User: The target is a PIN domain-containing protein from Nonlabens.

Target sequence: MKYFLDTNILVDLVTMRAPFGKVAAQLFETAKKEKWELFSSAISITTTHYILSKSLDNRSATEVIGKILDLLTIVPADSSILRRAVSHPISDYEDAVQFECAASLKGVDGFITRNKKDFKHASIPVFAPEEVLF

Starting minibinder: MDELEIVEEILDIILSLLFALARAYARAEERGEKGEAERLERRLPNFLELAEEYIERYFELMEEAIEEEKRQ

The two are predicted to dock like this:
């Protein structure tokens, strides 16, 4: 299975916002057990680091990001992805960029997000994290 | 990757966040930043609960691995 993770899944893990943080930890654990390939974007990584660095020291935030990168494959966003996101029906541009990164993956099985409503015009299946766990 | 290694990898992330959060809390307390300290303190129970769960699983799996080696 190949799943692309919305930024908020990473943020849920590192902030442990109840009840979503535990679900995010379970998702990463299940991916290892089932040998899923998990993907995300560079923007997701930098956003997660920024959020961590608001409350933690920068060195600790960076160390955690390094550990998270060991769990993920990062899909680069080139100018063609960014350009396609300009025209995408998803209204939030960052969400459109993430989705275009996911759509660029050959054989991607889904896009995982807590906010399925934000991705109504999806060309690939969209799941809540609980839907792939249970 | 075996289940012990998987649990250990996730636990490592949880513990790293927990220790970093504890340091941030201590700094906020030292600086008299009561609002920040309260926000940080409210996050600790969620990390502690998940850490306890993964620690228990880690030791259970470790004990199983040791018993497996004794039989081999």
């Amino acid at each position: 299975m190949k799943y692309f993770l919305d930024t908020n899944i990473l943020v849920d893990l590192v902030t442990m916002r109840a009840p979503f943080g535990k679900v995010a930890a379970q998702l990463f654990e299940t991916a290892k057990k089932e040998k899923w390939e998990l993907f995300s974007s560079a923007i997701s990584i930098t956003t997660t680091h920024y959020i961590l660095s608001k409350s933690l020291d920068n060195r600790s935030a960076t160390e955690v990001i390094g550990k998270i990168l060991d769990l993920l494959t990062i899909v680069p966003a080139d100018s063609s992805i960014l350009r396609r996101a300009v025209s995408h029906p998803i209204s939030d541009y960052e969400d459109a960029v993430q989705f275009e990164c996911a759509a660029s993956l050959k054989g991607v099985d889904g896009f995982i997000t807590r906010n399925k409503k934000d991705f109504k015009h999806a060309s690939i299946p969209v799941f809540a994290p609980e839907e792939v766990l249970f | 990757m075996d289940e012990l290694e998987i649990v250990e990898e996730i636990l490592d992330i949880i513990l790293s966040l927990l220790f970093a959060l504890a340091r941030a809390y201590a700094r906020a307390e030292e600086r008299g930043e009561k609002g920040e300290a309260e926000r940080l303190e409210r996050r600790l129970p969620n990390f502690l609960e998940l850490a306890e769960e993964y620690i228990e699983r880690y030791f259970e799996l470790m004990e199983e691995a040791i018993e497996e080696e004794k039989r081999q």

Model: Every structure and outcome here is a computed prediction, unconfirmed by experiment.

User: In the first trial, how does the binder with A20I/R43H compare with the start?

Model: It is predicted to bind worse. In helix 1, A20 rests against target L56, whereas the bulkier isoleucine meets target S60, E63 and V64. In helix 2, R43 hydrogen-bonds to target S55, whereas the shorter histidine reaches the backbone of target T15. Binder E3 also loses its salt bridge to target K33. The start remains the working design.

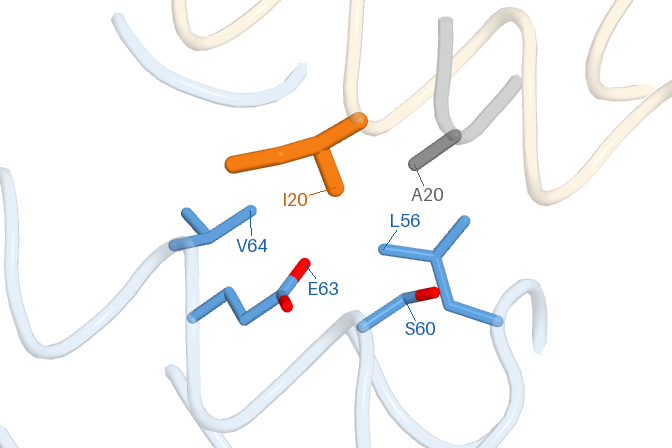
A20I near target L56, S60, E63 and V64, with the old side chain gray, the new orange and target residues blue. The close-ups each come from a single predicted structure, whose polar contacts are dashed; some don't hold up in repeat predictions, and the text doesn't count them.

User: Does I10L/L21A leave the target bound more firmly?

Model: No, about as firmly in the model, so neither is kept. In helix 1, leucine at 10 retains target E29 but loses F28, and alanine at 21 only grazes target L56. A new salt bridge from binder R27 to target D57 may compensate.

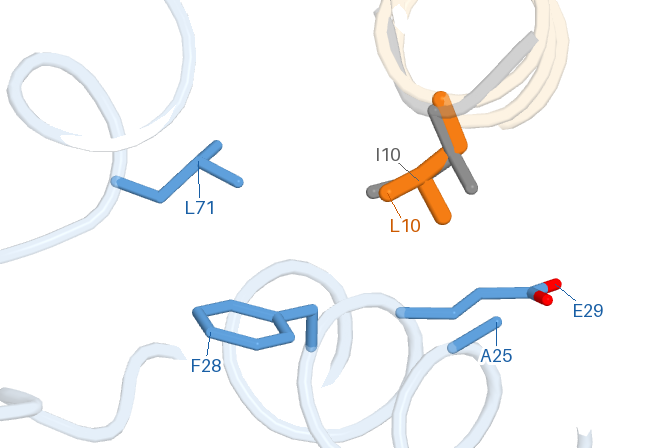
I10L near target A25, F28, E29 and L71.

User: What is the expected effect of L40F/Y54F?

Model: It is expected to diminish binding greatly, leaving no reliable complex. In helix 2, L40 only brushes target S55, but Y54 hydrogen-bonds to target E29. Phenylalanine lacks that hydroxyl, a plausible cause, though added bulk at 40 could contribute.

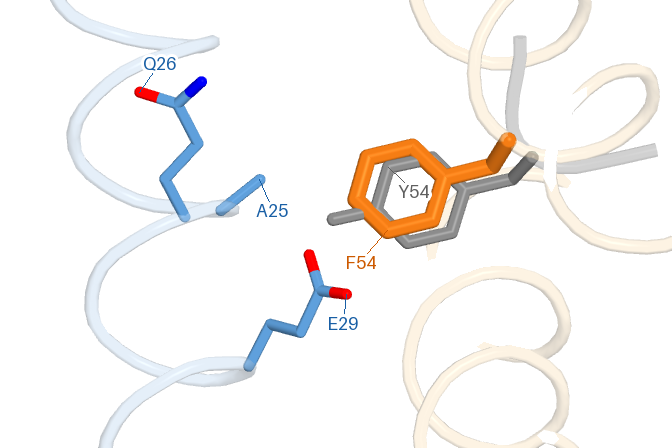
Y54F near target A25, Q26 and E29.

User: With M1A/L40M, does the binder hold on any differently?

Model: Not really; the predicted hold is similar, and neither is kept. Alanine at the binder's tip skims target K35, where M1 had no lasting contact. Flexible methionine at 40 sits closer against target S55, to no evident benefit.

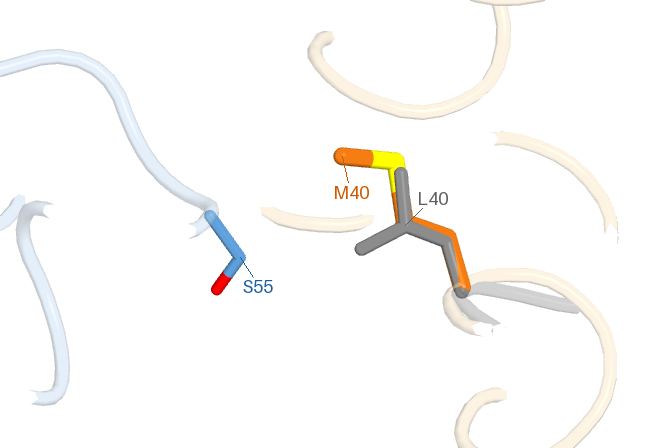
L40M beside target S55.

User: How should I10R/F47W rank against the working design?

Model: Far below it, with no dependable predicted placement. Binder I10 lies against target F28 and E29, and F47, in helix 2, against target T15 and M16. Arginine may bury a charge and tryptophan may crowd its site; either could be responsible.

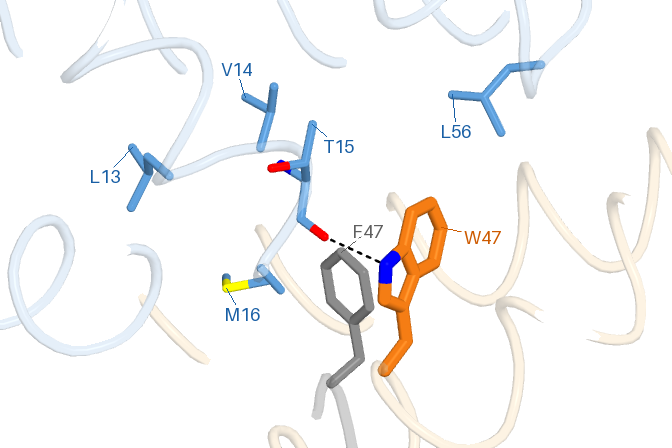
F47W near target L13, V14, T15, M16 and L56.

User: How does binding compare after S16E/N46L?

Model: It is predicted to be much worse, and the docking becomes uncertain. Helix 1's S16 hydrogen-bonds to target K67, and helix 2's N46 to the backbone of target M16. Leucine's side chain cannot hydrogen-bond, and glutamate may be too long or repelled by target E63.

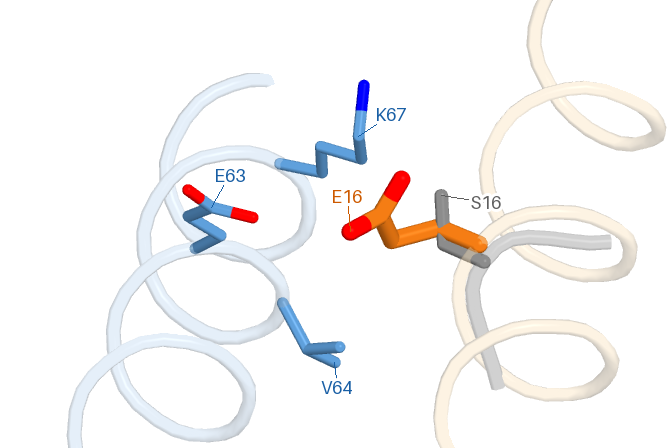
S16E near target E63, V64 and K67.

User: Is the target bound more firmly with I13Y/A24V?

Model: No, far less firmly by prediction, with no trustworthy arrangement. In helix 1, I13 nestles against target K67 and L71, while A24 lightly touches target S55 and L56. Both grow, so crowding is a reasonable guess.

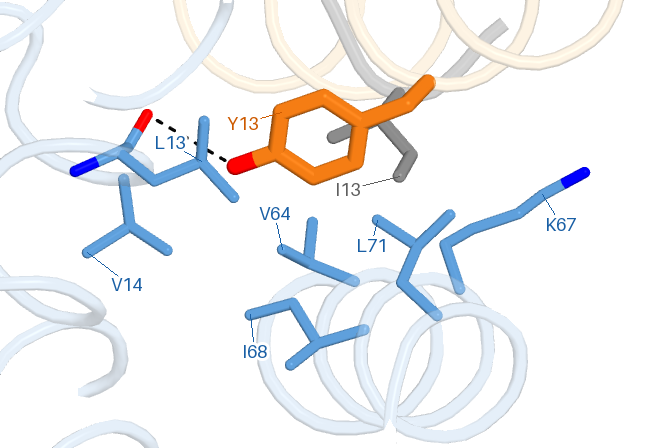
I13Y near target L13, V14, V64, K67, I68 and L71.

User: What should I expect from R23V/E53I?

Model: Diminished predicted binding. Helix 1 loses the hydrogen bond from R23 to target S60, and helix 2 loses the salt bridge from E53 to target K22. The shorter, nonpolar replacements can supply neither.

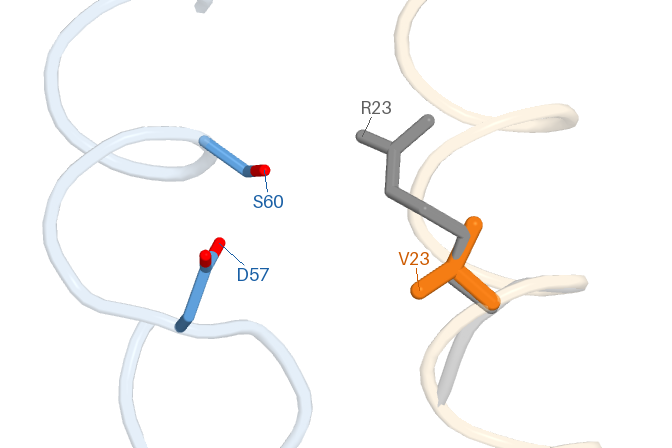
R23V near target D57 and S60.

User: Does R43F/E53K change the binder's hold?

Model: Yes, it is predicted to lose hold. Phenylalanine at 43 forfeits the bond to target S55 and only grazes T15. Lysine at 53 ends the salt bridge, putting a like charge near target K22. Binder R39 picks up target S55, apparently without making up the loss.

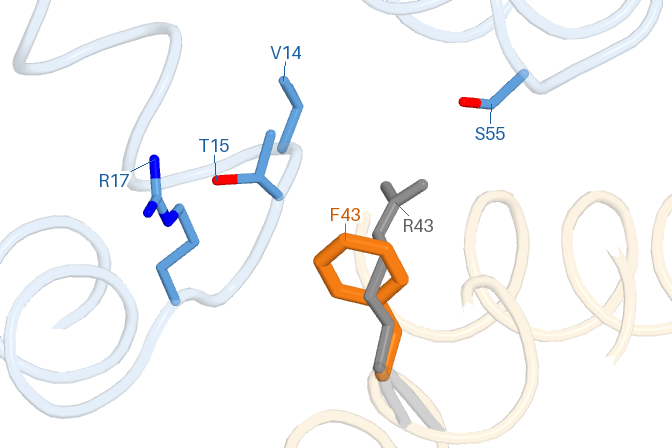
R43F near target V14, T15, R17 and S55.

User: Where does E9F/Y54N rank?

Model: Far below the working design, with no credible modelled complex. Helix 1's E9 forms a salt bridge with target K32 and touches L71; phenylalanine removes the charge. Asparagine at 54 is probably too short for target E29. Both trials replacing Y54 fare badly, though neither isolates it.

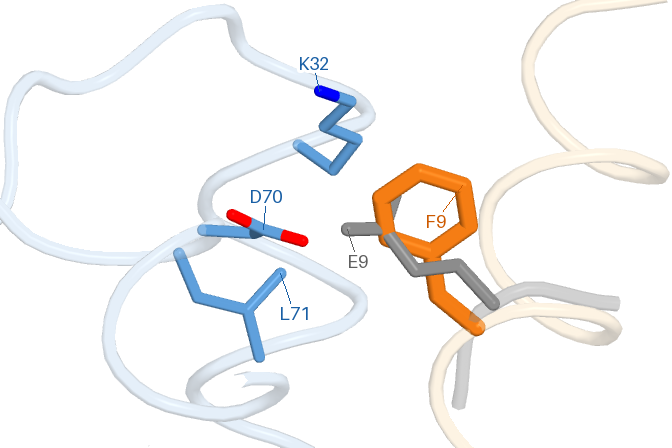
E9F near target K32, D70 and L71.

User: How does S16T/R27E compare?

Model: It is predicted to bind comparably, and is not kept. Threonine at 16 trades the hydrogen bond to target K67 for close contact with K67 and E63, so that bond seems dispensable. R27, in helix 1, only skims target D57, and glutamate makes no lasting contact.

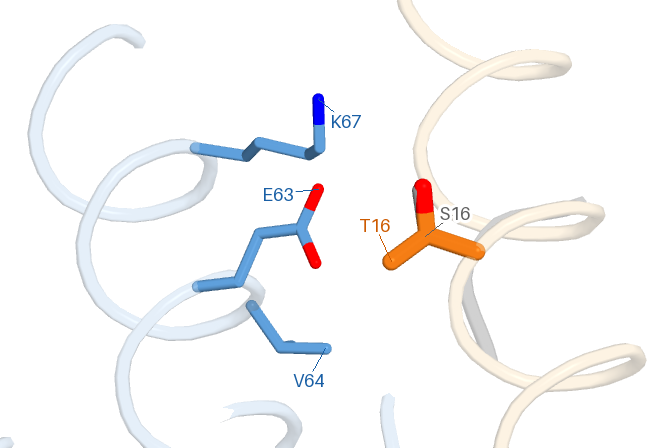
S16T near target E63, V64 and K67.

User: Does I6Y/I13W give firmer binding?

Model: No, it is modelled as far weaker, without a reliable fit. Helix 1's I6 lies along target E29, K32 and K33, and I13 against target K67 and L71. Large rings may overfill these sites.

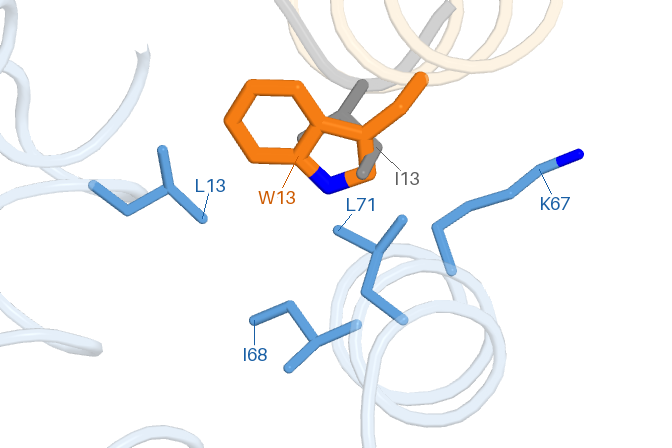
I13W near target L13, K67, I68 and L71.

User: What effect is expected of L17M/A20I?

Model: It is expected to diminish binding. In helix 1, L17 contacts target V14 and V64; methionine contacts target L13 and V14. Isoleucine at 20 again leaves target L56 for S60, E63 and V64, and binder E9 and D12 again lose packing. That repetition suggests A20I shifts the helix unfavorably.

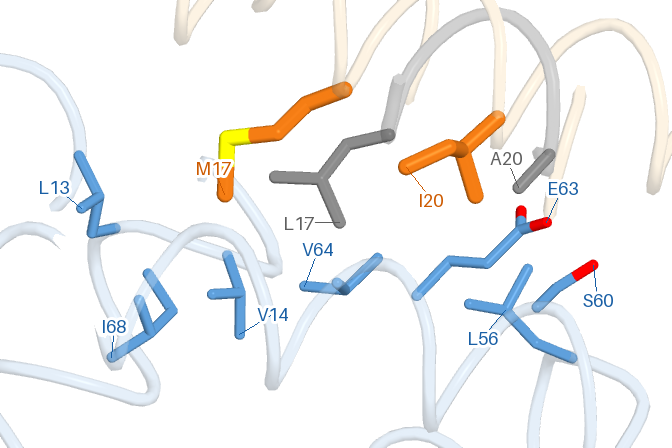
L17M/A20I near target L13, V14, L56, S60, E63, V64 and I68.

User: Does the hold differ with D2P/L50H?

Model: Yes, it is predicted to hold on better, and becomes the working design. D2 had no stable contact, whereas proline, well suited to a helix's start, rests on target K32. In helix 2, histidine at 50 keeps leucine's contact with target M16 but loses K22. Binder E5 replaces E9 as salt-bridge partner of target K32, while binder I6 gains target F28 and I10 gains target A25. Helix 1 may sit better, but neither substitution can be credited alone.

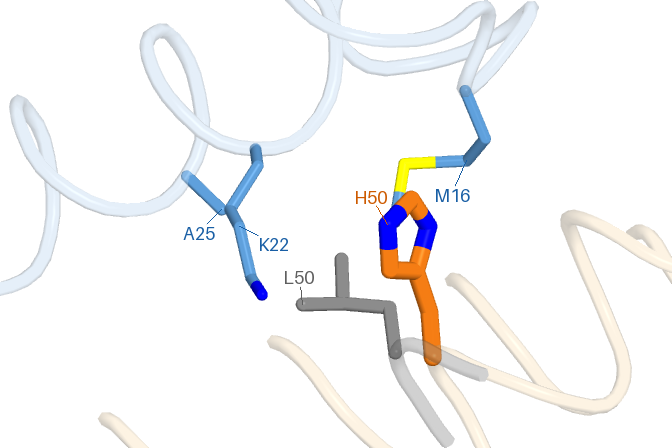
L50H near target M16, K22 and A25.

User: How does F59E/L61A rank against this working design?

Model: Below it, as predicted. Neither helix 2 position holds a steady target contact before or after, so direct contacts don't explain this. Removing hydrophobic bulk may unsettle the binder's fold; its I6 loses target F28, and its E53 loses the salt bridge to target K22.

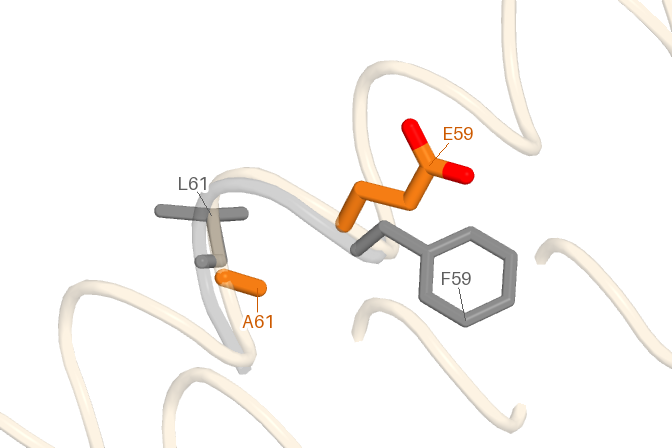
F59E/L61A, with the old binder laid onto the new pose and no target residue close enough to draw.

User: How does binding compare following E9Q/L17M?

Model: It is predicted to be better, making this the working design. Glutamine at 9 keeps contact with target L71, shedding a charge that no longer pairs with target K32. Methionine at 17 retains target V14 and V64 and adds L52 and L56, plausibly filling this hydrophobic patch better. L17M fared worse alongside A20I in the earlier design, so context seems to matter, and E9Q may share the credit.

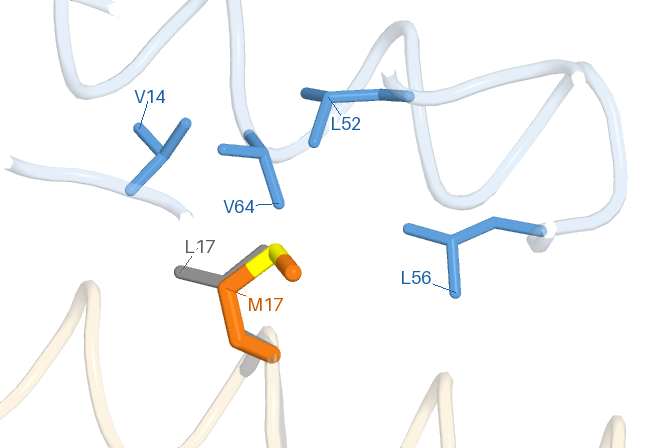
L17M near target V14, L52, L56 and V64.

User: Is the target bound more firmly after I13Y/R23N?

Model: No, far less firmly in the prediction, with no convincing placement, so neither is kept. Binder I13, now against target V14 and K67, again becomes a large ring, and asparagine at 23 probably cannot reach target S60 as arginine does. Every aromatic at 13 accompanies a large loss, though always with another substitution.

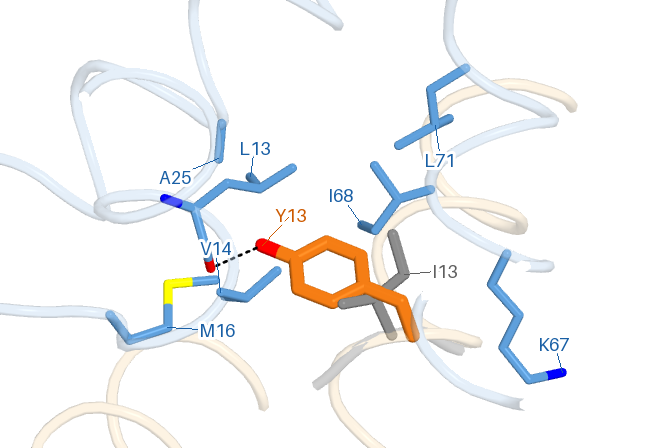
I13Y near target L13, V14, M16, A25, K67, I68 and L71.

User: Which design is best overall, and what does this target want?

Model: The best carries D2P/E9Q/L17M/L50H and is predicted to bind far better than the start, with a confidently modelled interface.

Final sequence: MPELEIVEQILDIILSMLFALARAYARAEERGEKGEAERLERRLPNFLEHAEEYIERYFELMEEAIEEEKRQ

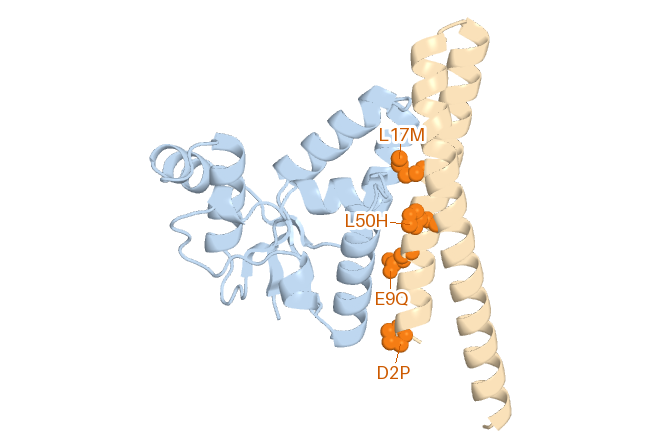
The final complex, target pale blue and binder pale orange, with substituted side chains as orange spheres.

Since substitutions came in pairs, individual preferences are inferences. The predictions favor aliphatic side chains along binder helix 1: I6 and I10 around target A25, F28 and E29, I13 against target V14 and K67, flexible M17 in the patch of target V14, L52, L56 and V64, and small A20 beside target L56. P2 and neutral Q9 suit this arrangement, while binder F47 and H50 cover target M16.

Around that core, they favor polar partners with enough reach: binder E5 for target K32, D12 for target K67, R23 for target S60, R43 for target S55, N46 for target M16's backbone, E53 for target K22, and Y54 and R57 for target E29.

They disfavor aromatics at binder positions 6 and 13, arginine at 10, extra bulk at 20 or 47, replacing R23, R43, E53 or Y54, and stripping hydrophobic bulk from 59 and 61, even though those lie outside the interface.